# An Antibody Against the Strands and Loops of ApaG

An arginine projected from one strand of ApaG, a protein from Pseudomonadota, placing a positive charge in a site otherwise rich in hydrophobic, small polar and acidic residues. A series of antibody Fv variants was ranked against this surface. All structures and changes in binding came from computational prediction, and none was measured at the bench.

Target sequence: MANQNQNDIKISANAFYLPDQSDEDNDQYVFAYTIKITNLGATAVKLISRHWIITDSEGKVQEVRGVGVVGEQPELKPGESFEYTSGSSLETSVGTMRGTYQMQRADGSRFDATIPEFTLSVPRVLH

Starting design: VH: EVQLVQSGAEVKKPGASVKVSCKASGYNFTKSTIHWVRQAPGQGLEWIGGIIIRFGLPFYRRKFQGRVTMTADTSTSTVYMELSSLRSEDTAVYYCARLDSLFSGAFDYWGQGTLVTVSS VL: DVQVTQSPSSLSASVGDRVTITCRSSQSITYGNGNYYLSWYLHKPGKAPQLLIYEISKRESGVPDRFSGSGSGTDFTLTISSLQPEDFATYYCQQSEGIATTFGQGTKVEIK

This is the structural model for those sequences.
Amino acid sequence: MANQNQNDIKISANAFYLPDQSDEDNDQYVFAYTIKITNLGATAVKLISRHWIITDSEGKVQEVRGVGVVGEQPELKPGESFEYTSGSSLETSVGTMRGTYQMQRADGSRFDATIPEFTLSVPRVLH
Amino acid sequence: EVQLVQSGAEVKKPGASVKVSCKASGYNFTKSTIHWVRQAPGQGLEWIGGIIIRFGLPFYRRKFQGRVTMTADTSTSTVYMELSSLRSEDTAVYYCARLDSLFSGAFDYWGQGTLVTVSS
Amino acid sequence: DVQVTQSPSSLSASVGDRVTITCRSSQSITYGNGNYYLSWYLHKPGKAPQLLIYEISKRESGVPDRFSGSGSGTDFTLTISSLQPEDFATYYCQQSEGIATTFGQGTKVEIK
Repeated sequence: MANQNQNDIKISANAFYLPDQSDEDNDQYVFAYTIKITNLGATAVKLISRHWIITDSEGKVQEVRGVGVVGEQPELKPGESFEYTSGSSLETSVGTMRGTYQMQRADGSRFDATIPEFTLSVPRVLH
Repeated sequence: EVQLVQSGAEVKKPGASVKVSCKASGYNFTKSTIHWVRQAPGQGLEWIGGIIIRFGLPFYRRKFQGRVTMTADTSTSTVYMELSSLRSEDTAVYYCARLDSLFSGAFDYWGQGTLVTVSS
Repeated sequence: DVQVTQSPSSLSASVGDRVTITCRSSQSITYGNGNYYLSWYLHKPGKAPQLLIYEISKRESGVPDRFSGSGSGTDFTLTISSLQPEDFATYYCQQSEGIATTFGQGTKVEIK
């Protein structure tokens, strides 16, 4: 029998630097990021809220908490995925994002699904 | 003189698909994000999704995911929205709109709208 | 799910009246890096929506100063200080969160 626990939530992230939306002369570096959330478990779960920890290359930390993602609280049936894109900005050309989603099971119990840390970076130019 | 010019009205049967175009001019097209918003008769505005032009990266409201496809053609400065498996409740005026900036969230320029009618 | 609700759904008013329209998010808007904005639009039949107010209180270019926006948290207000004949329309608030967006259901302002 498969063991069903909160580790059955797979989360991946991809980030994209948006130079056309950034103002580098004023230390504004804008990124888009795409998150894919997959329920590998046997029962449905609902995403309730998010908690982001955003760290720039000078060590400045920002925390963001909000209900849902992109205006939604998706319910994921077994094997179902939800994908969304959002944005973030840094005052430095490099930083990281990590955090958790607050998830709810059908019985009403709550758990955190860990968002693995990923990098926000302006592409390097090598010479 | 930013302009967004949409394709003409469409009449479709249930189960068909529709593809609406939005041609942009008067600004740097690749710098923008274009969104799609619809209004069914007697209803309010409903956001469908959008596309980040630079990367051809679409994002959709979950309600439409699986039925909608957004693409961009930078050579013609045109965005396309295709909606499949049409139903009568998809009858609406469809607008494209330009996002002023990623973090402002406001739509400063809108297309003229495209009426899509789904009827048996 | 997250909802944005306007109040009232409709109202009747006369030219010269002060009109107030409220927009309420079902969820508290969390502020950080500028990811949480609210905008107001005017919409007339047969025309595209027109941006009036962005970033809660900033007036779009060419919008008369009788239009103003305010608010914070879950509650936001559009005020028309002295209603003009061209102001009879449907008004929408729009909440953004990152690049995702949600419109209120609209407020129709009709002539009394």

Residues were numbered sequentially along each chain, not by an antibody scheme. Each design was made from, and compared with, the best so far, called the baseline.

## Hydrophobic contacts of CDR-H3, CDR-H2 and CDR-L3

Heavy-chain Phe103Tyr decreased predicted affinity. In CDR-H3, the phenylalanine had rested against target Val30, Gly87, Ser88 and Ser89. The added hydroxyl may have been hard to accommodate there, but the variant could not be placed reliably on the target.

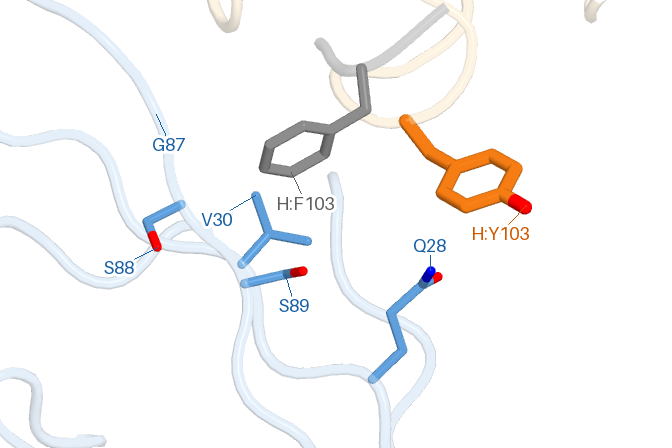
Heavy-chain Phe103Tyr beside target Val30 and Gly87 to Ser89, with the old side chain gray, the new one orange and target residues blue. Here and below, any dashes link polar atoms that lie close in one sampled model; the description keeps to bonds found in a majority of the models.

Heavy-chain Leu57Phe came out far behind in the prediction. This CDR-H2 leucine had lain against target Phe16. With phenylalanine the binding geometry became uncertain, suggesting that a rigid ring did not fit where the smaller, branched side chain had.

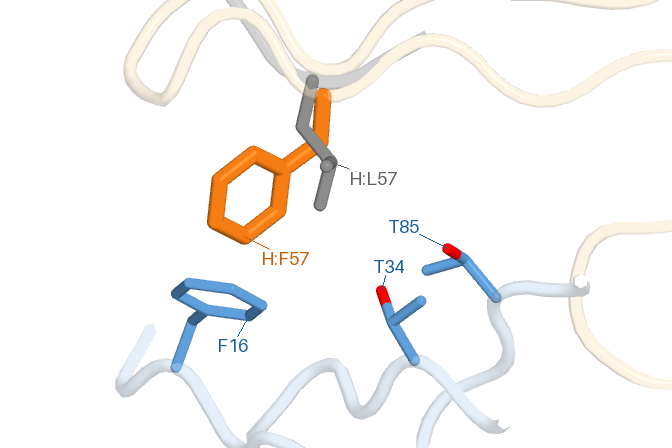
Heavy-chain Leu57Phe, laid onto the earlier design's pose, near target Phe16, Thr34 and Thr85.

Light-chain Ala100Val was expected to hurt binding severely. The alanine's methyl group, in CDR-L3, had touched target Val70. The variant gave no dependable complex, so crowding by the branched valine remained only a likely explanation.

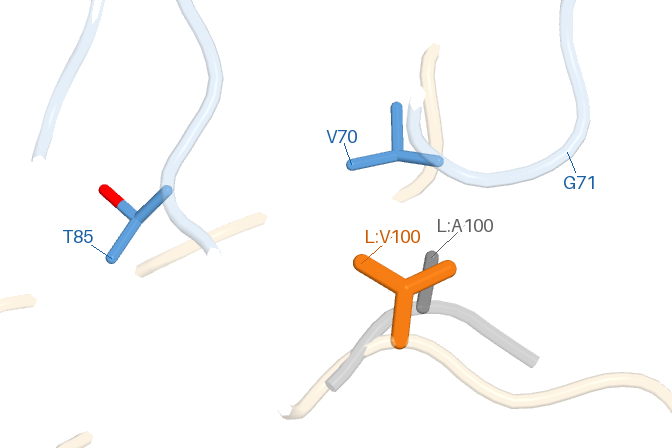
Light-chain Ala100Val near target Val70, Gly71 and Thr85.

## The first loop of each chain

Heavy-chain Phe29Lys left predicted affinity about the same and was not kept. Neither residue at this CDR-H1 position held a steady contact with ApaG. Elsewhere, the backbone of heavy-chain Leu102 replaced that of heavy-chain Lys31 in hydrogen bonding to target Gln21, and some packing against target Gly87 and Arg50 was lost.

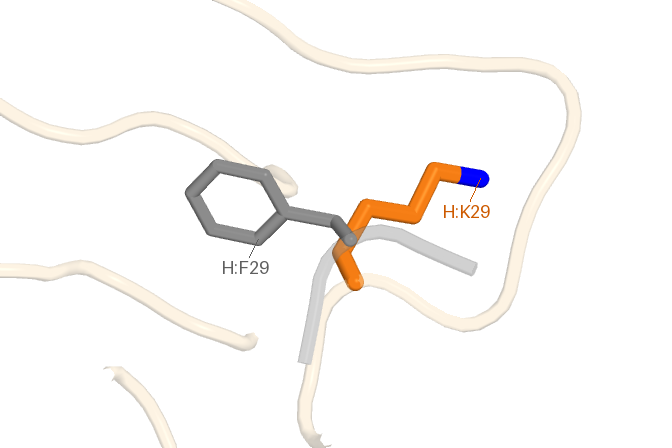
Heavy-chain Phe29Lys, with no target residue close enough to be drawn.

Light-chain Tyr36His underperformed in silico. The CDR-L1 tyrosine had both leaned on and hydrogen bonded to target Arg50, the site's arginine. The shorter histidine perhaps could not do the same, although its placement was too uncertain to tell. The starting design remained the baseline.

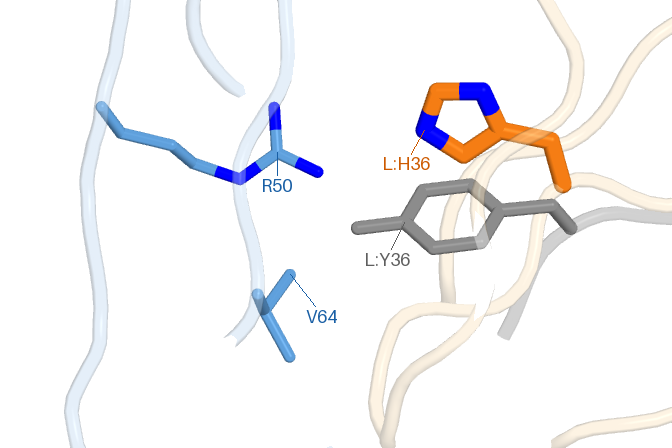
Light-chain Tyr36His near target Arg50 and Val64.

## The heavy-chain side of the interface

Heavy-chain Phe55Tyr increased predicted affinity and entered the baseline. The CDR-H2 phenylalanine had covered target Phe16, Tyr17 and Leu18. Tyrosine still met Phe16 and Leu18 while adding a hydrogen bond to the backbone of Tyr17. That bond plausibly outweighed the loss of heavy-chain Lys31's bond to target Gln21 and heavy-chain Phe103's packing against target Gly87 and Ser88.

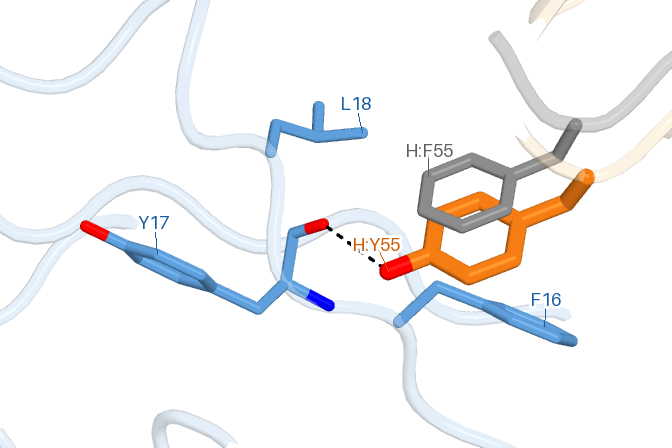
Heavy-chain Phe55Tyr beside target Phe16, Tyr17 and Leu18.

Heavy-chain Leu57Phe, made on this new baseline, sharply decreased predicted affinity. Leucine's contact with target Phe16 again gave way to a poorly defined complex. The same result in both backgrounds strengthened the inference that space here was limited.

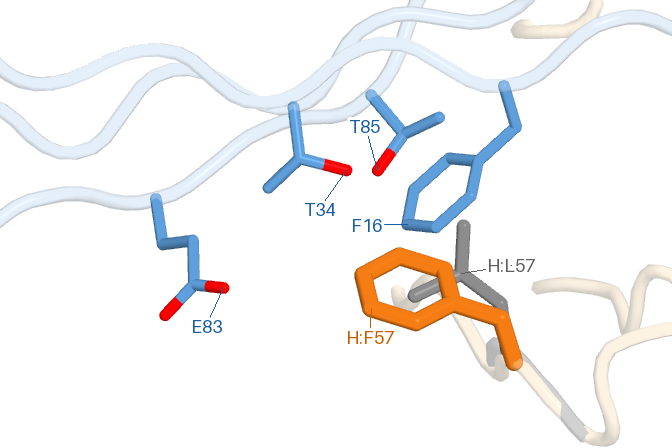
Heavy-chain Leu57Phe near target Phe16, Thr34, Glu83 and Thr85.

Heavy-chain Phe59His finished about level in the prediction and was set aside. The CDR-H2 ring exchanged contact with target Thr85 for contact with neighboring Tyr84. Elsewhere, heavy-chain Thr30 gained a hydrogen bond to target Asp20, heavy-chain Phe103 recovered its lost packing, and heavy-chain Arg62 no longer pressed against target Glu72. These shifts apparently balanced out.

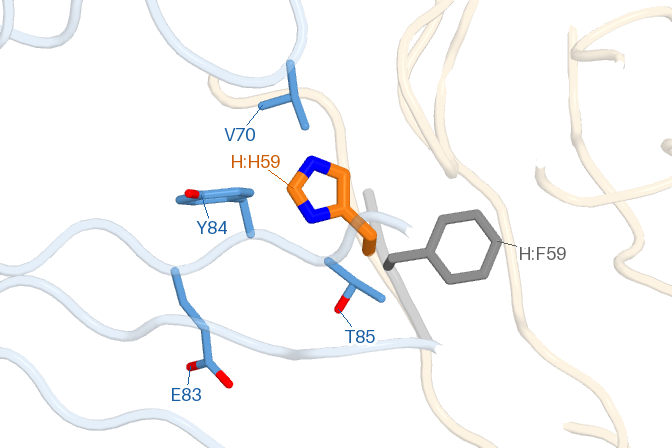
Heavy-chain Phe59His near target Val70, Glu83, Tyr84 and Thr85.

Heavy-chain Phe103Thr made little difference in silico and was not carried forward. In this baseline the phenylalanine only grazed target Gln28, as did threonine, while heavy-chain Arg62 gained a salt bridge to target Glu80. The ring therefore seemed dispensable here, and the earlier tyrosine penalty may have reflected extra length.

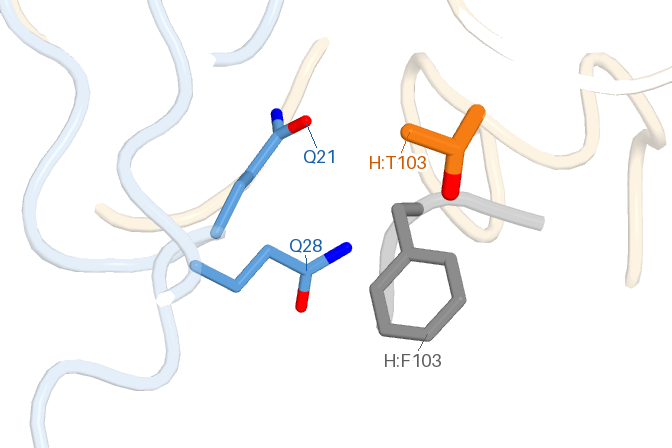
Heavy-chain Phe103Thr near target Gln21 and Gln28.

Heavy-chain Lys31Asp and Arg54Glu together were expected to reduce affinity. The lysine had touched target Asp20, and the arginine target Pro19, both in a short helix. Each replacement put a negative charge close to Asp20. Repulsion was the probable cause, though neither edit could be blamed individually.

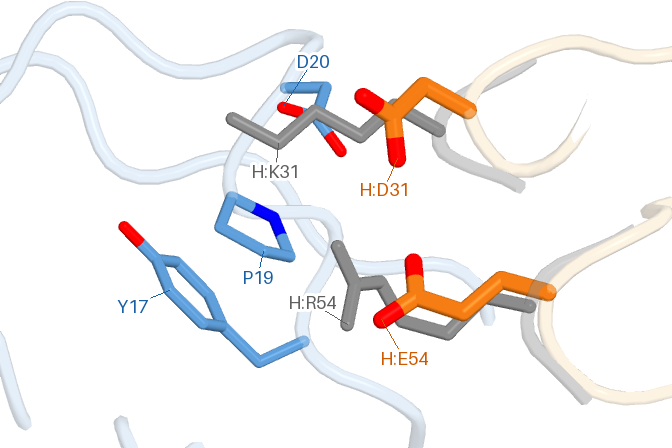
Heavy-chain Lys31Asp and Arg54Glu near target Tyr17, Pro19 and Asp20.

## Along the target strand from Thr85 to Ser89

With light-chain Gly32Tyr, predicted affinity was essentially unchanged, and glycine stayed. The CDR-L1 glycine had scarcely reached target Gln62 and Val64. Tyrosine hydrogen bonded to target Asp56 and lay against Gln62, Ser89 and Leu90. The contacts did not explain why this larger footprint brought no advantage.

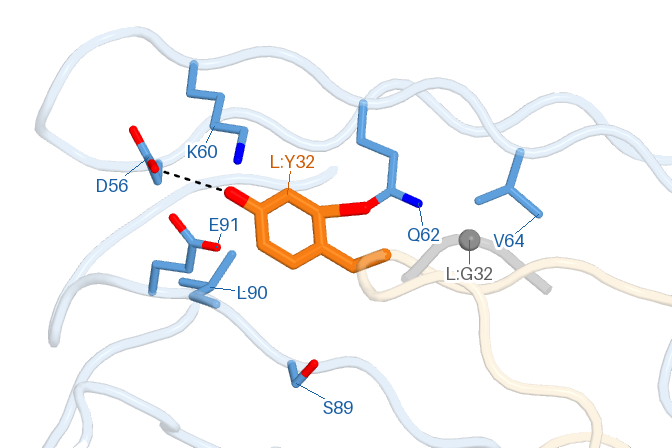
Light-chain Gly32Tyr near target Asp56, Gln62, Val64, Ser89 and Leu90.

Light-chain Ile99Ser came out ahead in the prediction and joined the baseline. The CDR-L3 isoleucine had sat against target Thr85 and Ser86, whereas serine hydrogen bonded to the backbone of Thr85. A small hydroxyl-bearing residue probably suited this polar stretch better than a hydrocarbon did. Heavy-chain Phe103 also regained contact with target Gly87.

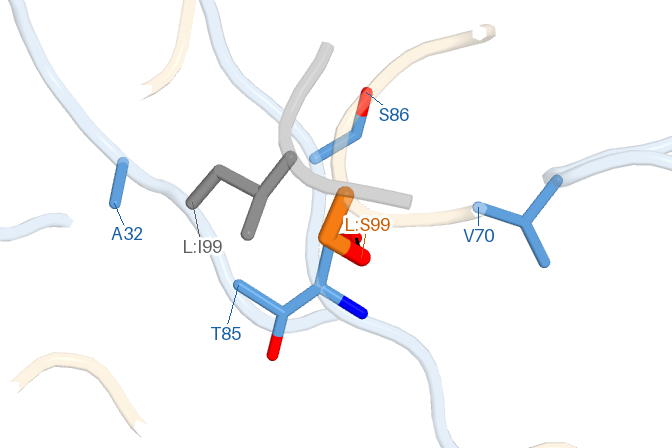
Light-chain Ile99Ser near target Ala32, Val70, Thr85 and Ser86.

The design combining heavy-chain Ser101Lys and Leu102Trp outperformed the baseline in silico, and both CDR-H3 edits were kept. Position 101 only brushed target Gln21, before and after. The leucine had touched target Leu18 and Ala32, with its backbone hydrogen bonded to Gln21. Tryptophan preserved these interactions and spread across target Gln21, Thr85, Ser86 and Gly87. Nearby, heavy-chain Phe103 reached target Ser89 and heavy-chain Tyr55 lost target Leu18. This comparison alone could not divide the credit.

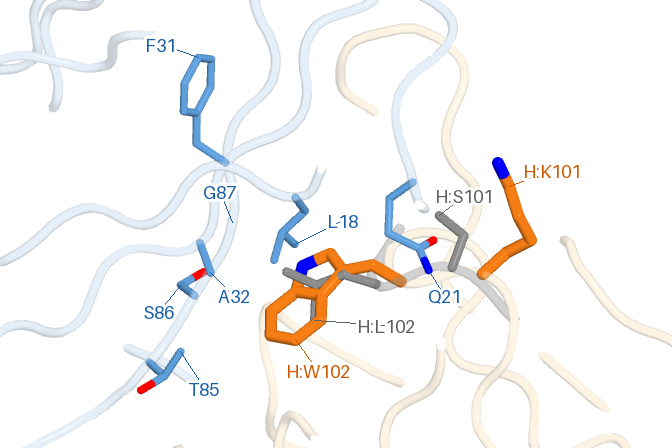
Heavy-chain Ser101Lys and Leu102Trp near target Leu18, Gln21, Ala32 and Thr85 to Gly87.

Heavy-chain Trp102Leu, with Lys101 retained, decreased predicted affinity. Leucine kept only the packing against target Leu18 and the backbone bond to Gln21. Heavy-chain Phe103 also lost target Ser88 and Ser89, and light-chain Asn33 lost a hydrogen bond to Ser89. The reversal isolated a contribution from tryptophan, which stayed. Its broad indole probably filled the space above the target's small side chains.

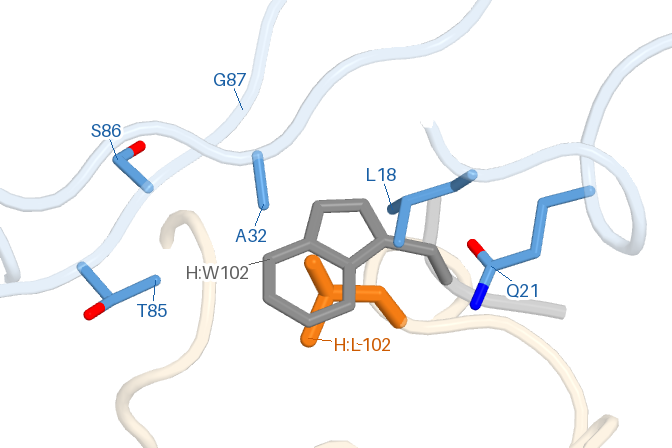
Heavy-chain Trp102Leu near target Leu18, Gln21, Ala32 and Thr85 to Gly87.

Light-chain Ser99Tyr fell behind in the prediction, so serine was retained. Tyrosine rested on target Thr85 and Ser86 but gave up serine's hydrogen bonding to the Thr85 backbone. Heavy-chain Trp102 lost target Ala32 and Thr85 and met Val30 instead, suggesting competition for space. New contacts from heavy-chain Tyr55 to target Leu18 and light-chain Gln27 to target Val67 evidently did not compensate.

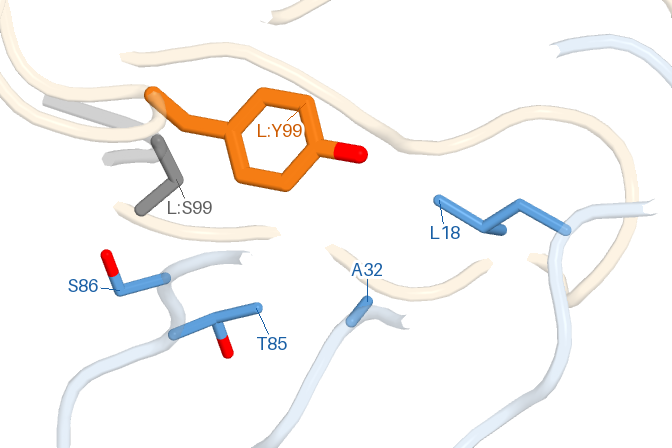
Light-chain Ser99Tyr near target Leu18, Ala32, Thr85 and Ser86.

## The interface as a whole

The best design carried heavy-chain Phe55Tyr, Ser101Lys and Leu102Trp with light-chain Ile99Ser. It came out far ahead of the start in the prediction, with a confidently modelled interface.

Final design: VH: EVQLVQSGAEVKKPGASVKVSCKASGYNFTKSTIHWVRQAPGQGLEWIGGIIIRYGLPFYRRKFQGRVTMTADTSTSTVYMELSSLRSEDTAVYYCARLDKWFSGAFDYWGQGTLVTVSS VL: DVQVTQSPSSLSASVGDRVTITCRSSQSITYGNGNYYLSWYLHKPGKAPQLLIYEISKRESGVPDRFSGSGSGTDFTLTISSLQPEDFATYYCQQSEGSATTFGQGTKVEIK

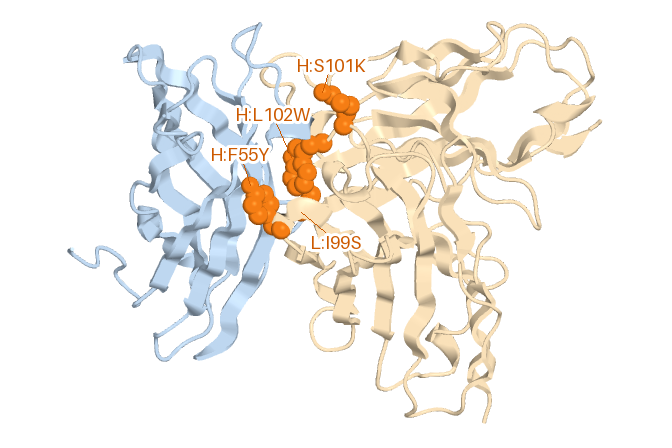
The final complex, with ApaG pale blue, the antibody pale orange and side chains that differ from the start as orange spheres.

The predictions favored a broad aromatic residue at heavy-chain 102, covering target Leu18, Ala32 and Thr85 to Gly87. They favored hydroxyls where the target backbone offered a partner: tyrosine at heavy-chain 55 for target Tyr17, and serine at light-chain 99 for target Thr85. Tyrosine was also preferred to histidine at light-chain 36. Salt bridges completed the modelled interface, joining light-chain Glu97 to target Arg50, heavy-chain Arg54 to target Asp20 and heavy-chain Arg62 to target Glu80, although none was tested alone.

The predictions most strongly disfavored enlarging heavy-chain Leu57 against target Phe16 or light-chain Ala100 against target Val70, where compact hydrophobic side chains fared best. They also argued against tyrosine at heavy-chain 103, bulky residues at light-chain 99, and paired acidic side chains facing target Asp20.